An arginine stands out from a helix of our target, right beside a proline, offering a binder both a positive charge and a long flank to lean against. The target is a DUF7344 domain-containing protein from Haloarculaceae, and its partner is a helical minibinder of 93 residues.

The target sequence is: MERDDEGLTEDRIFTLLSMGRRRELLRAVDRLGGEATVGDVTNEIVTGEHGTDAGARARKTVYVSLHQTHLPRLVESGALVHDVHEKTVHLTERGDVLLAYLRFDPTAERAGLLSRVLRPGGRNRAK

The starting binder is: MALEDLPYYSPEAAAIYREAFREGDDEDLEEFVEEAIDDFIAEFGEDSYDEDQAIEYVLNLYQRGAEDGDDFSESLRRRIRAIAESILRRKRR

Predicted starting complex, target first:
């Protein structure tokens, strides 16, 4: 039974994003349009890490890695929905929050714009 | 046991671990064990985790997939423990 959290805490976000493979998983699903098979996500990650000439071992390694811990953690957090029958993953609104952290550029001199992701009064944060 | 307390144990992942060990591919096994340790440390915090608990987490992840195992399971447990101990020693530095 998952807890019905109203949102991700900053600590949870940093823990989830601390693993490189988990960041790559989120980016791959996003690049594939927010919904993709686990196989396509695996191929996307392998291509980014090894180029198009990666062998079956690289694919196996990424596929196992995703199922071992990364998919379960993101599903538990609510960032992804995993349809085990269709073997697909789907980004959620919480997944988009995590991706926003990944797109954040701390060297950007548009601090006023980026500070809007902080919780200002009156801003609607959908769940 | 302890593995059942984890929210997303996967018999498929455990079976793939077992297959990797059975084929004698230690590079794959080391990679998977290190990733499991890194995940455990991320969840517990680097300064507060118990190394014995990290090793037990990894062993239990594999044990569920090797539930049928006897001598094979014991050989695998020793191998995984040795790999996990080596990884944790590196992380203390």
């Amino acid at each position: 039974m998952e807890r019905d959290d109203e949102g991700l805490t900053e600590d949870r976000i940093f823990t989830l994003l601390s693993m490189g493979r988990r960041r790559e998983l989120l980016r791959a699903v996003d690049r594939l349009g927010g919904e993709a098979t686990v196989g396509d996500v695996t191929n996307e990650i392998v291509t980014g890490e090894h180029g198009t000439d990666a062998g079956a071992r690289a694919r196996k390694t990424v596929y196992v890695s995703l199922h071992q811990t990364h998919l379960p953690r993101l599903v538990e957090s609510g960032a992804l929905v995993h349809d085990v029958h269709e073997k697909t993953v789907h980004l959620t609104e919480r997944g988009d929050v995590l991706l926003a952290y990944l797109r954040f550029d701390p060297t950007a001199e548009r601090a006023g714009l980026l500070s809007r992701v902080l919780r200002p009064g009156g801003r609607n944060r959908a769940k | 046991m302890a593995l059942e307390d984890l929210p997303y144990y996967s018999p498929e992942a455990a079976a793939i671990y077992r297959e990797a060990f059975r084929e004698g591919d230690d590079e794959d096994l080391e990679e998977f064990v290190e990733e499991a340790i890194d995940d455990f440390i991320a969840e517990f915090g680097e300064d507060s985790y118990d190394e014995d608990q990290a090793i037990e987490y990894v062993l239990n992840l594999y044990q569920r997939g090797a539930e049928d195992g006897d001598d094979f399971s014991e050989s695998l447990r020793r191998r995984i423990r040795a790999i996990a101990e080596s990884i944790l020693r590196r992380k203390r530095r």

Every structure here is a prediction, and every effect on binding is computed from those models, not measured.

That arginine is Arg73. At the start, Asp39 and Glu43 in the binder's third helix form salt bridges with it, and with the target's Arg22 and Arg12, respectively. Further back along that helix, Phe32 lies against the target's Thr61 and Val64, while the binder's first, second and fourth helices touch the stretch of the target from Lys60 to Val75.

We begin with P7K, in the binder's first helix, and predicted binding is stronger. The proline only grazes the target's Arg73 and Glu76. The lysine rests against Glu76, and the binder's backbone at both Lys7 and Tyr8 now hydrogen bonds to that glutamate. No salt bridge appears, so the benefit may come from freeing the backbone of proline's ring more than from adding a charge. We carry P7K forward.

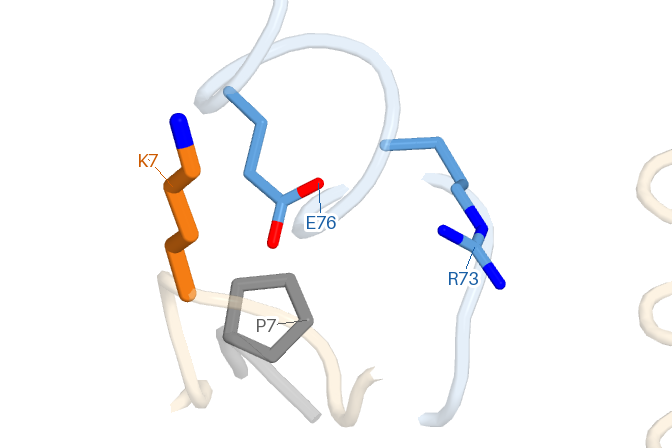
P7K is shown beside the target's Arg73 and Glu76, with the old side chain in gray, the new one in orange and target residues in blue. Dashes in these pictures mark polar contacts in a single prediction; the text follows the consensus of the predictions, so the two can differ.

Next comes D39Q, in the third helix, and predicted affinity falls sharply. Aspartate bridges the target's Arg22 and Arg73. Glutamine, longer and neutral, loses those salt bridges and hydrogen bonds to the target's His70, and the binder shifts its position. A hydrogen bond is apparently a poor exchange for a negative charge between arginines, and Asp39 stays.

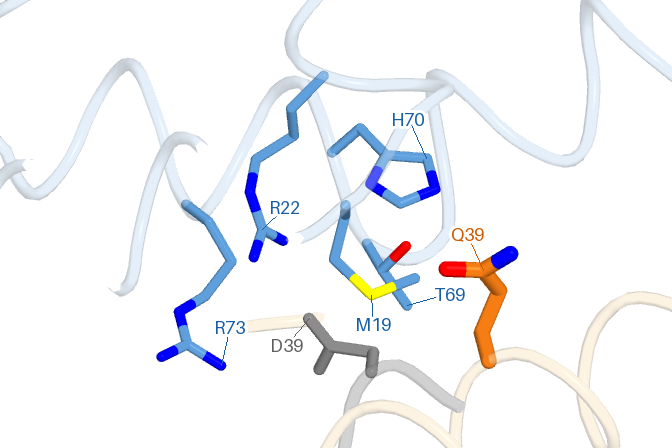
D39Q is shown among the target's Met19, Arg22, Thr69, His70 and Arg73.

Now take D5S and L6M in the first helix, with F32W in the third. The design ranks better. Position 5 makes no lasting contact either way, and Met6 only brushes the target where leucine sat against Pro72 and Arg73. Trp32 keeps the phenylalanine's contacts with the target's Val64 and Gln68, and leans on Thr61 in place of Lys60. Its broader ring may cover this surface better, though we cannot separate the edits. All three join the best design so far.

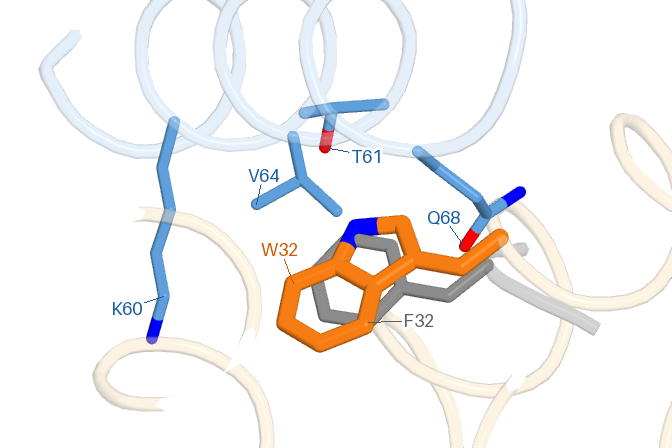
F32W appears with the target's Lys60, Thr61, Val64 and Gln68.

With Y8W, E12G and Y62F, in the first, second and fourth helices, predicted binding is weaker. The binder's Tyr8 lies against the target's Pro72, Val75 and His82 and hydrogen bonds to the histidine, whereas tryptophan retains only Pro72. Phe62 trades a hydrogen bond to the target's Gln68 for simple packing, and glycine, at the edge of the interface, may loosen its helix. Any of these could contribute, and none is kept from this trial.

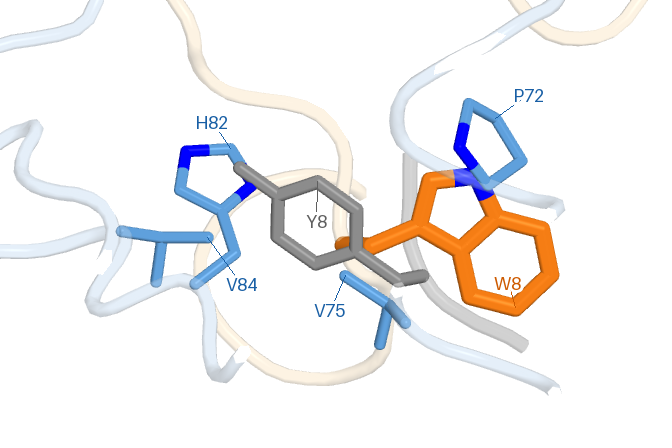
Y8W is shown near the target's Pro72, Val75, His82 and Val84, with the old binder laid onto the new pose.

D28S, A42I and E43K, all in the third helix, are predicted to destabilize the complex severely. Beforehand, Asp28 pairs with the target's Arg57, Glu43 pairs with its Arg12 and Arg73, and Ala42 skims its Thr15 and Ser18. Afterward, the binder cannot be placed reliably, so we have no new contacts to read. A lysine facing arginines suggests repulsion, but that is an inference. We set these edits aside.

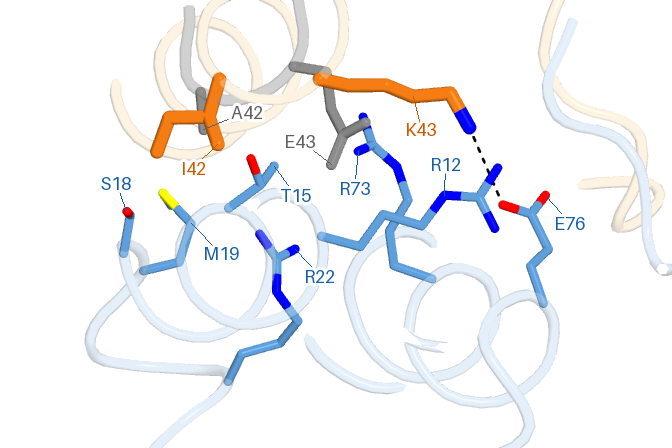
E43K and A42I appear with target residues including Arg12, Thr15, Ser18 and Arg73.

The pair D39T and F40Y, in the same helix, ranks far worse. Threonine still touches the target's Thr69, but gives up the aspartate's contact with Met19 and its salt bridges to Arg22 and Arg73. The binder's Glu43 picks up Arg22, evidently without making up the difference. Position 40 has no steady contact before or after, so suspicion falls on the lost charge. Both edits are dropped.

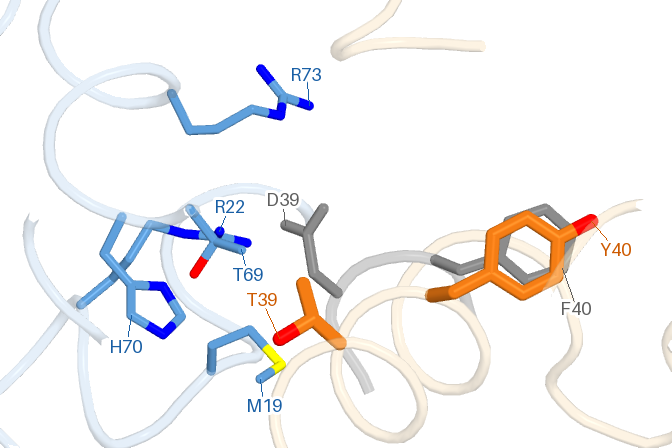
D39T and F40Y are drawn with the target's Met19, Arg22, Thr69, His70 and Arg73.

Then come E12R in the second helix and E27N and E43D in the third, and predicted affinity falls steeply. No dependable model of the complex emerges. Asparagine removes the charge that paired with the target's Arg57, and the new arginine replaces a glutamate lying near the target's Lys87. Aspartate at 43 keeps its charge but may be too short for the target's Arg12 and Arg73. The cause is unresolved, and the best design so far stands.

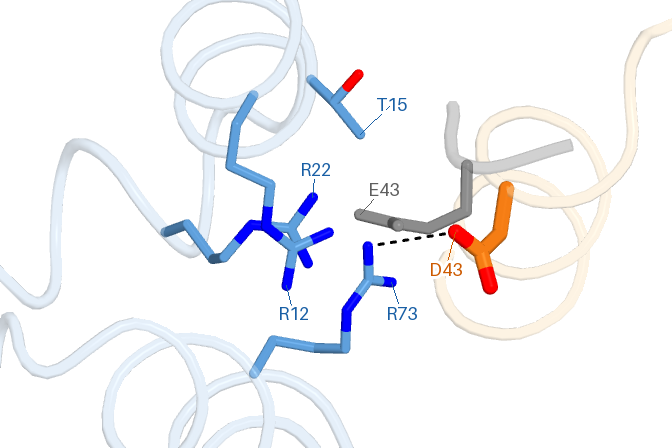
E43D is shown with the target's Arg12, Thr15, Arg22 and Arg73.

What about D39T alone? Predicted binding is much weaker, and this time the binder finds no convincing position on the target. So the threonine is enough to do the damage without F40Y. As with glutamine, the likely reason is that a neutral side chain cannot replace the carboxylate between the target's Arg22 and Arg73. We keep the aspartate.

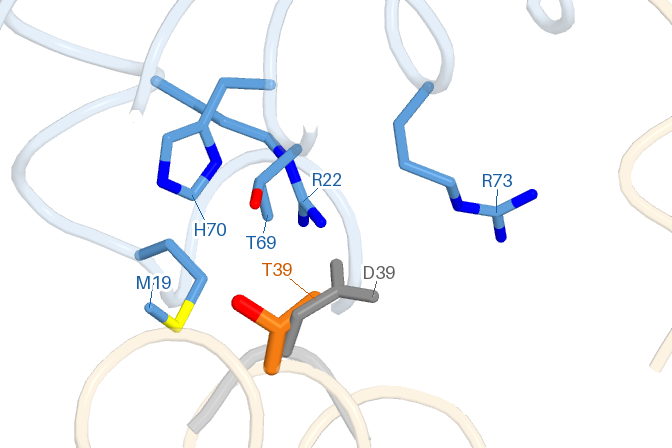
D39T appears among the target's Met19, Arg22, Thr69, His70 and Arg73.

One helical turn away, E35D leaves predicted affinity about the same. Glutamate forms a salt bridge with the target's Arg21 and a hydrogen bond with His70. The shorter aspartate loses Arg21 but hydrogen bonds to the target's Ser65, Gln68, Thr69 and His70. One polar arrangement seems to offset the other, a reminder that more contacts need not mean a better design. Glu35 remains.

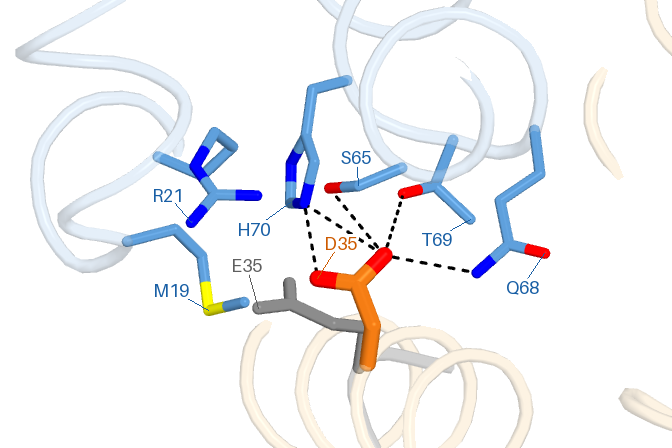
E35D is drawn with the target's Met19, Arg21, Ser65, Gln68, Thr69 and His70.

Still in the third helix, A36L, D38G and D39L together rank far worse. Ala36 and Asp38 only lightly touch the target's Gln68 and Met19, respectively, and the edited complex is too uncertain to inspect. Leucine at 39 removes the charge again, which could be explanation enough, though extra bulk at 36 and a flexible glycine at 38 may add to it. Nothing carries forward.

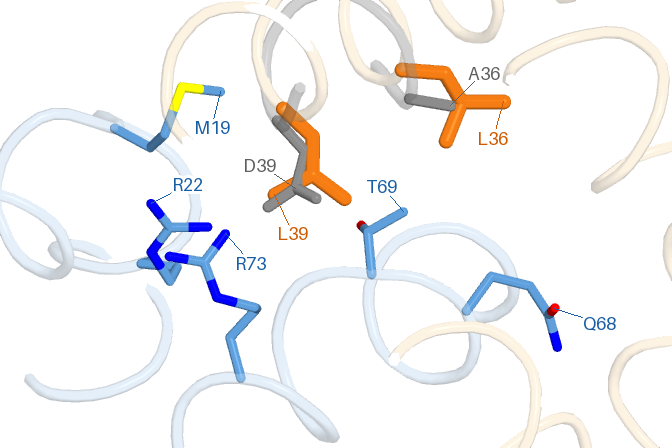
D39L and A36L are shown with the target's Met19, Arg22, Gln68, Thr69 and Arg73.

P11Y in the second helix, with A36T and A42T in the third, is predicted to destabilize the complex greatly. Pro11 has no regular partner on the target, and the alanines just graze it, Ala36 at Gln68 and Ala42 at Thr15 and Ser18. With no trustworthy structure afterward, the contacts do not explain the loss. Branched threonine suits a helix less well than alanine does, which is one possibility. These edits are discarded.

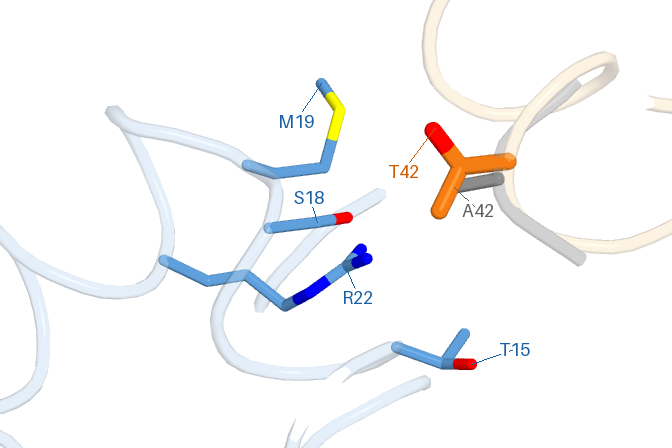
A42T appears beside the target's Thr15, Ser18, Met19 and Arg22.

With E12P in the second helix and E31D in the third, predicted binding is far weaker. Proline gains contact with the target's His67 and Gln68, but its binder neighbors Ser10 and Ala13 both lose His67, perhaps because the local backbone rearranges. Meanwhile, the shorter acid at 31 no longer reaches the target's Thr61, and the binder's Glu27 loses its salt bridge to Arg57. Either edit could be responsible, and we keep neither.

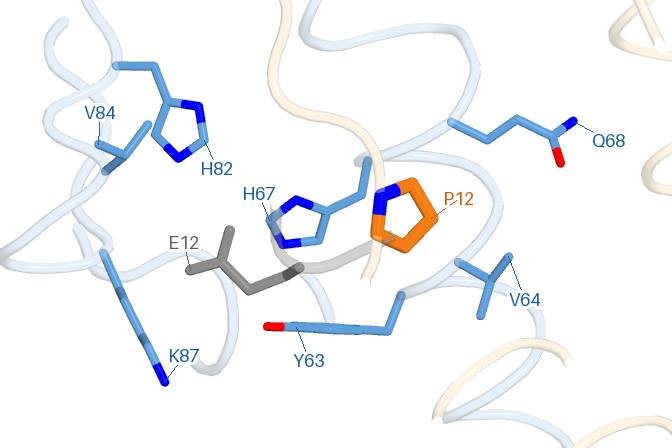
E12P is shown with target residues including Tyr63, His67, Gln68 and Lys87.

Back in the first helix, Y8F ranks worse. Only a hydroxyl is removed, yet the residue loses both its hydrogen bond to the target's His82 and its steady packing against Pro72, Val75 and His82. The hydroxyl may help seat the ring, which would also fit the reduced contact we saw with tryptophan. Tyr8 stays.

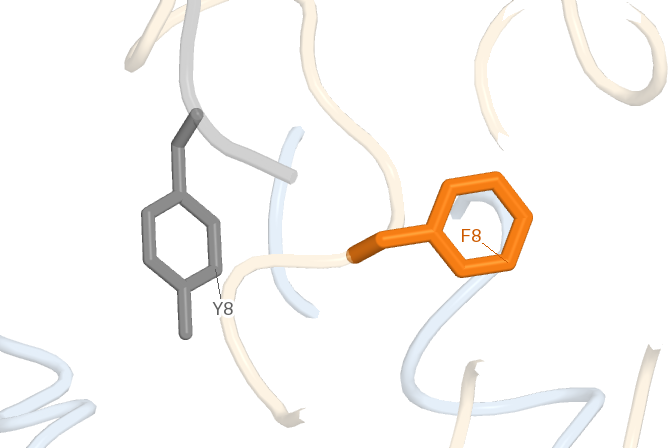
Y8F is shown with the old binder laid onto the new pose and no target residue close enough to draw.

E27Q changes the beginning of the third helix, and predicted affinity falls. Glutamate forms a salt bridge with the target's Arg57, while glutamine makes no persistent contact. Because the two are nearly the same size, charge is the likely difference. We retain Glu27.

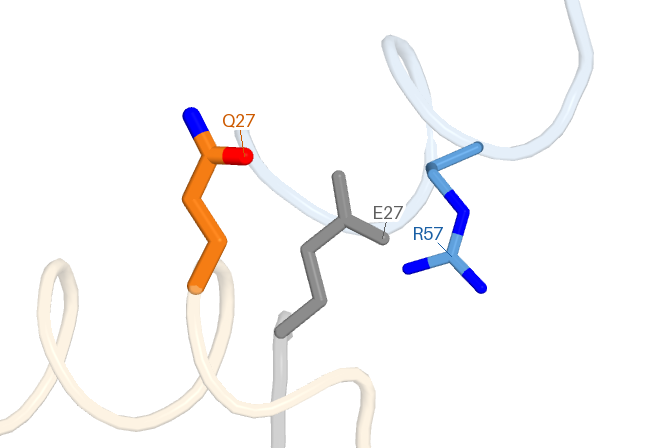
E27Q is drawn with the target's Arg57.

Combine E12R in the second helix with E35Q and D39N in the third, and predicted binding is very much weaker. Amides replace the acids that paired with the target's Arg21, Arg22 and Arg73, and the binder's placement becomes unreliable. Asparagine closely mimics aspartate's shape, so the result fits a need for charge at 39, although the accompanying edits prevent a clean test. The best design so far is unchanged.

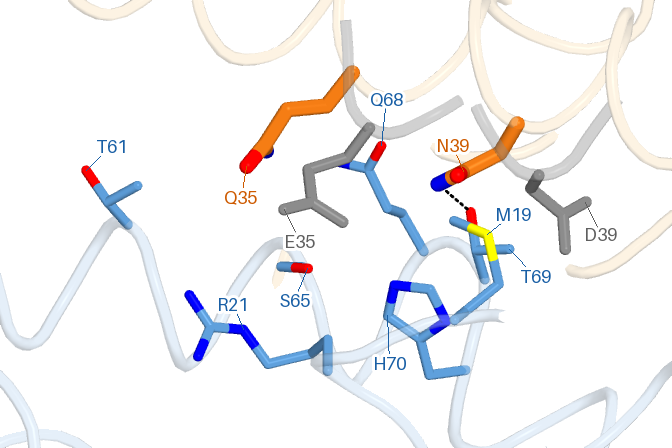
D39N and E35Q appear with target residues including Met19, Arg21, Thr69 and His70.

D28L in the third helix and Y62F in the fourth are predicted to stabilize the complex greatly. Asp28's salt bridge to the target's Arg57 gives way to leucine packing against the same arginine, and Tyr62's hydrogen bond to the target's Gln68 gives way to phenylalanine packing. The binder's Trp32 gains a hydrogen bond to the backbone of Lys60 while losing its bond to Gln68. Its Glu35 lets go of Arg21 and, along with Asp38, settles against the target's Met19.

Long polar side chains offer surfaces to pack against, and covering them may be worth more here than polar bonds that compete with water. Y62F appeared earlier in a design that ranked worse, but in different company, so neither edit can take sole credit. Both go forward.

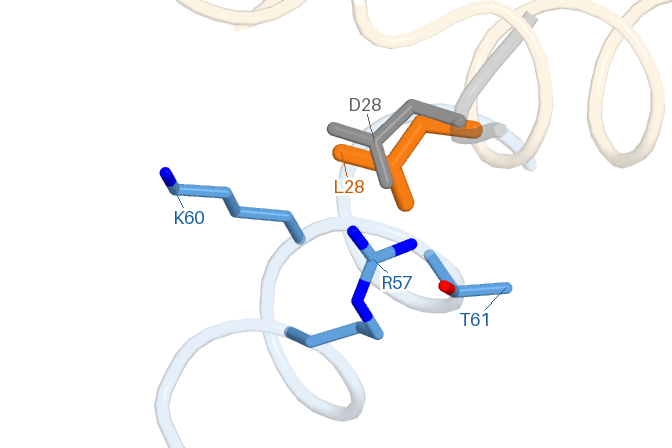
D28L is shown beside the target's Arg57, Lys60 and Thr61.

After A13E, in the second helix, predicted affinity falls a long way. Alanine nestles against the target's Tyr63, Val64 and His67, and glutamate keeps only Tyr63. The binder's Tyr8, Ser10 and Glu12 also lose packing, despite some new contacts elsewhere. A large charged side chain probably does not fit this snug spot and displaces its neighbors. We keep Ala13.

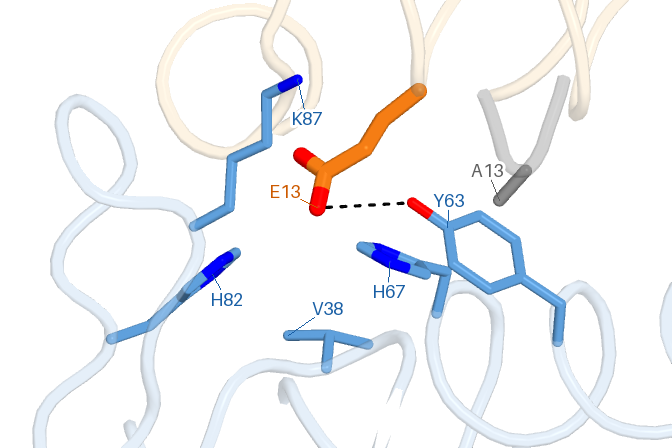
A13E appears with target residues including Tyr63, His67 and Lys87, with the old binder laid onto the new pose.

L28F in the third helix, together with L61Y in the fourth, ranks far worse. Both rings touch more of the target than the leucines do: Phe28 adds Lys60 and Thr61 to Arg57, and Tyr61 adds Thr69 and a backbone hydrogen bond to Gln68. But the binder's Trp32 loses its packing and hydrogen bond with the target's Lys60. The added bulk may disturb an existing fit, though we cannot say which ring is responsible. Both leucines stay.

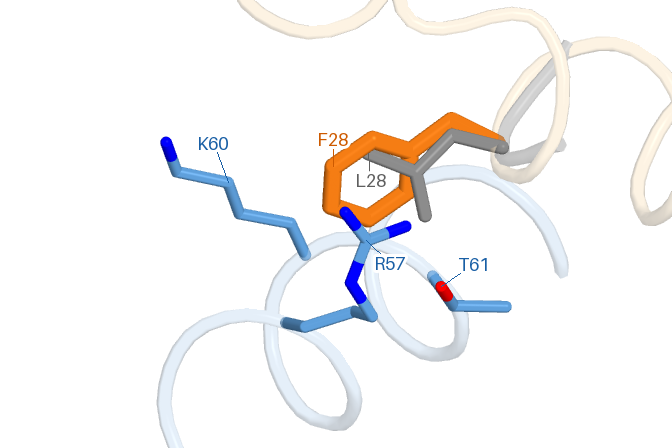
L28F is drawn with the target's Arg57, Lys60 and Thr61.

The best design overall therefore carries D5S, L6M, P7K, D28L, F32W and Y62F. It ranks far better than the start, and its interface is predicted with confidence.

Its sequence is: MALESMKYYSPEAAAIYREAFREGDDELLEEWVEEAIDDFIAEFGEDSYDEDQAIEYVLNLFQRGAEDGDDFSESLRRRIRAIAESILRRKRR

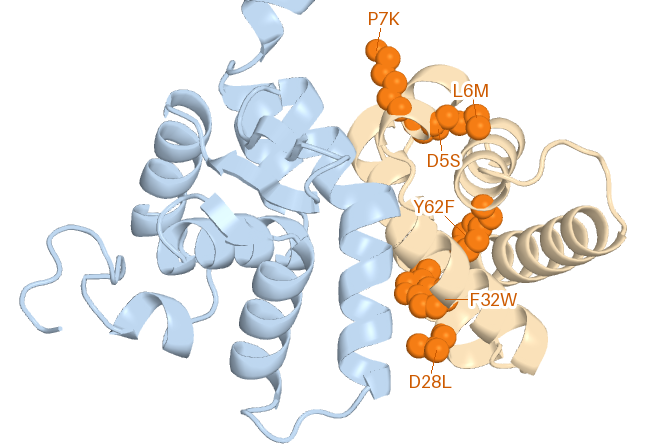
The whole final complex is shown with the target in pale blue, the binder in pale orange and side chains that differ from the start as orange spheres.

So what does this target want? The predictions favor acids facing its arginine cluster. The clearest case is the binder's Asp39, between the target's Arg22 and Arg73, where every replacement tried ranks far worse. Glu43 spans the target's Arg12 and Arg73 and also looks important, though it is only ever edited alongside other positions. Position 35 accepts either acid. Near the target's Arg57, Glu27 is favored over glutamine, although Asp25 supplies that salt bridge in the final model.

Beyond the charges, the predictions favor close packing by side chains of the right size. That means a small Ala13 against the target's Tyr63, Val64 and His67, and a tyrosine at position 8 over Pro72 and Val75. With less certainty about each one's share, it also means Trp32 across the target's Lys60, Thr61 and Val64, Leu28 along Arg57, and Leu61 and Phe62 against Gln68. At position 7, lysine is preferred to proline.

What the predictions advise against is removing the charge at 39, crowding position 13 with an acid, and taking the hydroxyl from Tyr8. The combined edits add cautions about shortening or reversing the acid at 43, putting proline or glycine at 12, and enlarging both Leu28 and Leu61 into aromatic rings.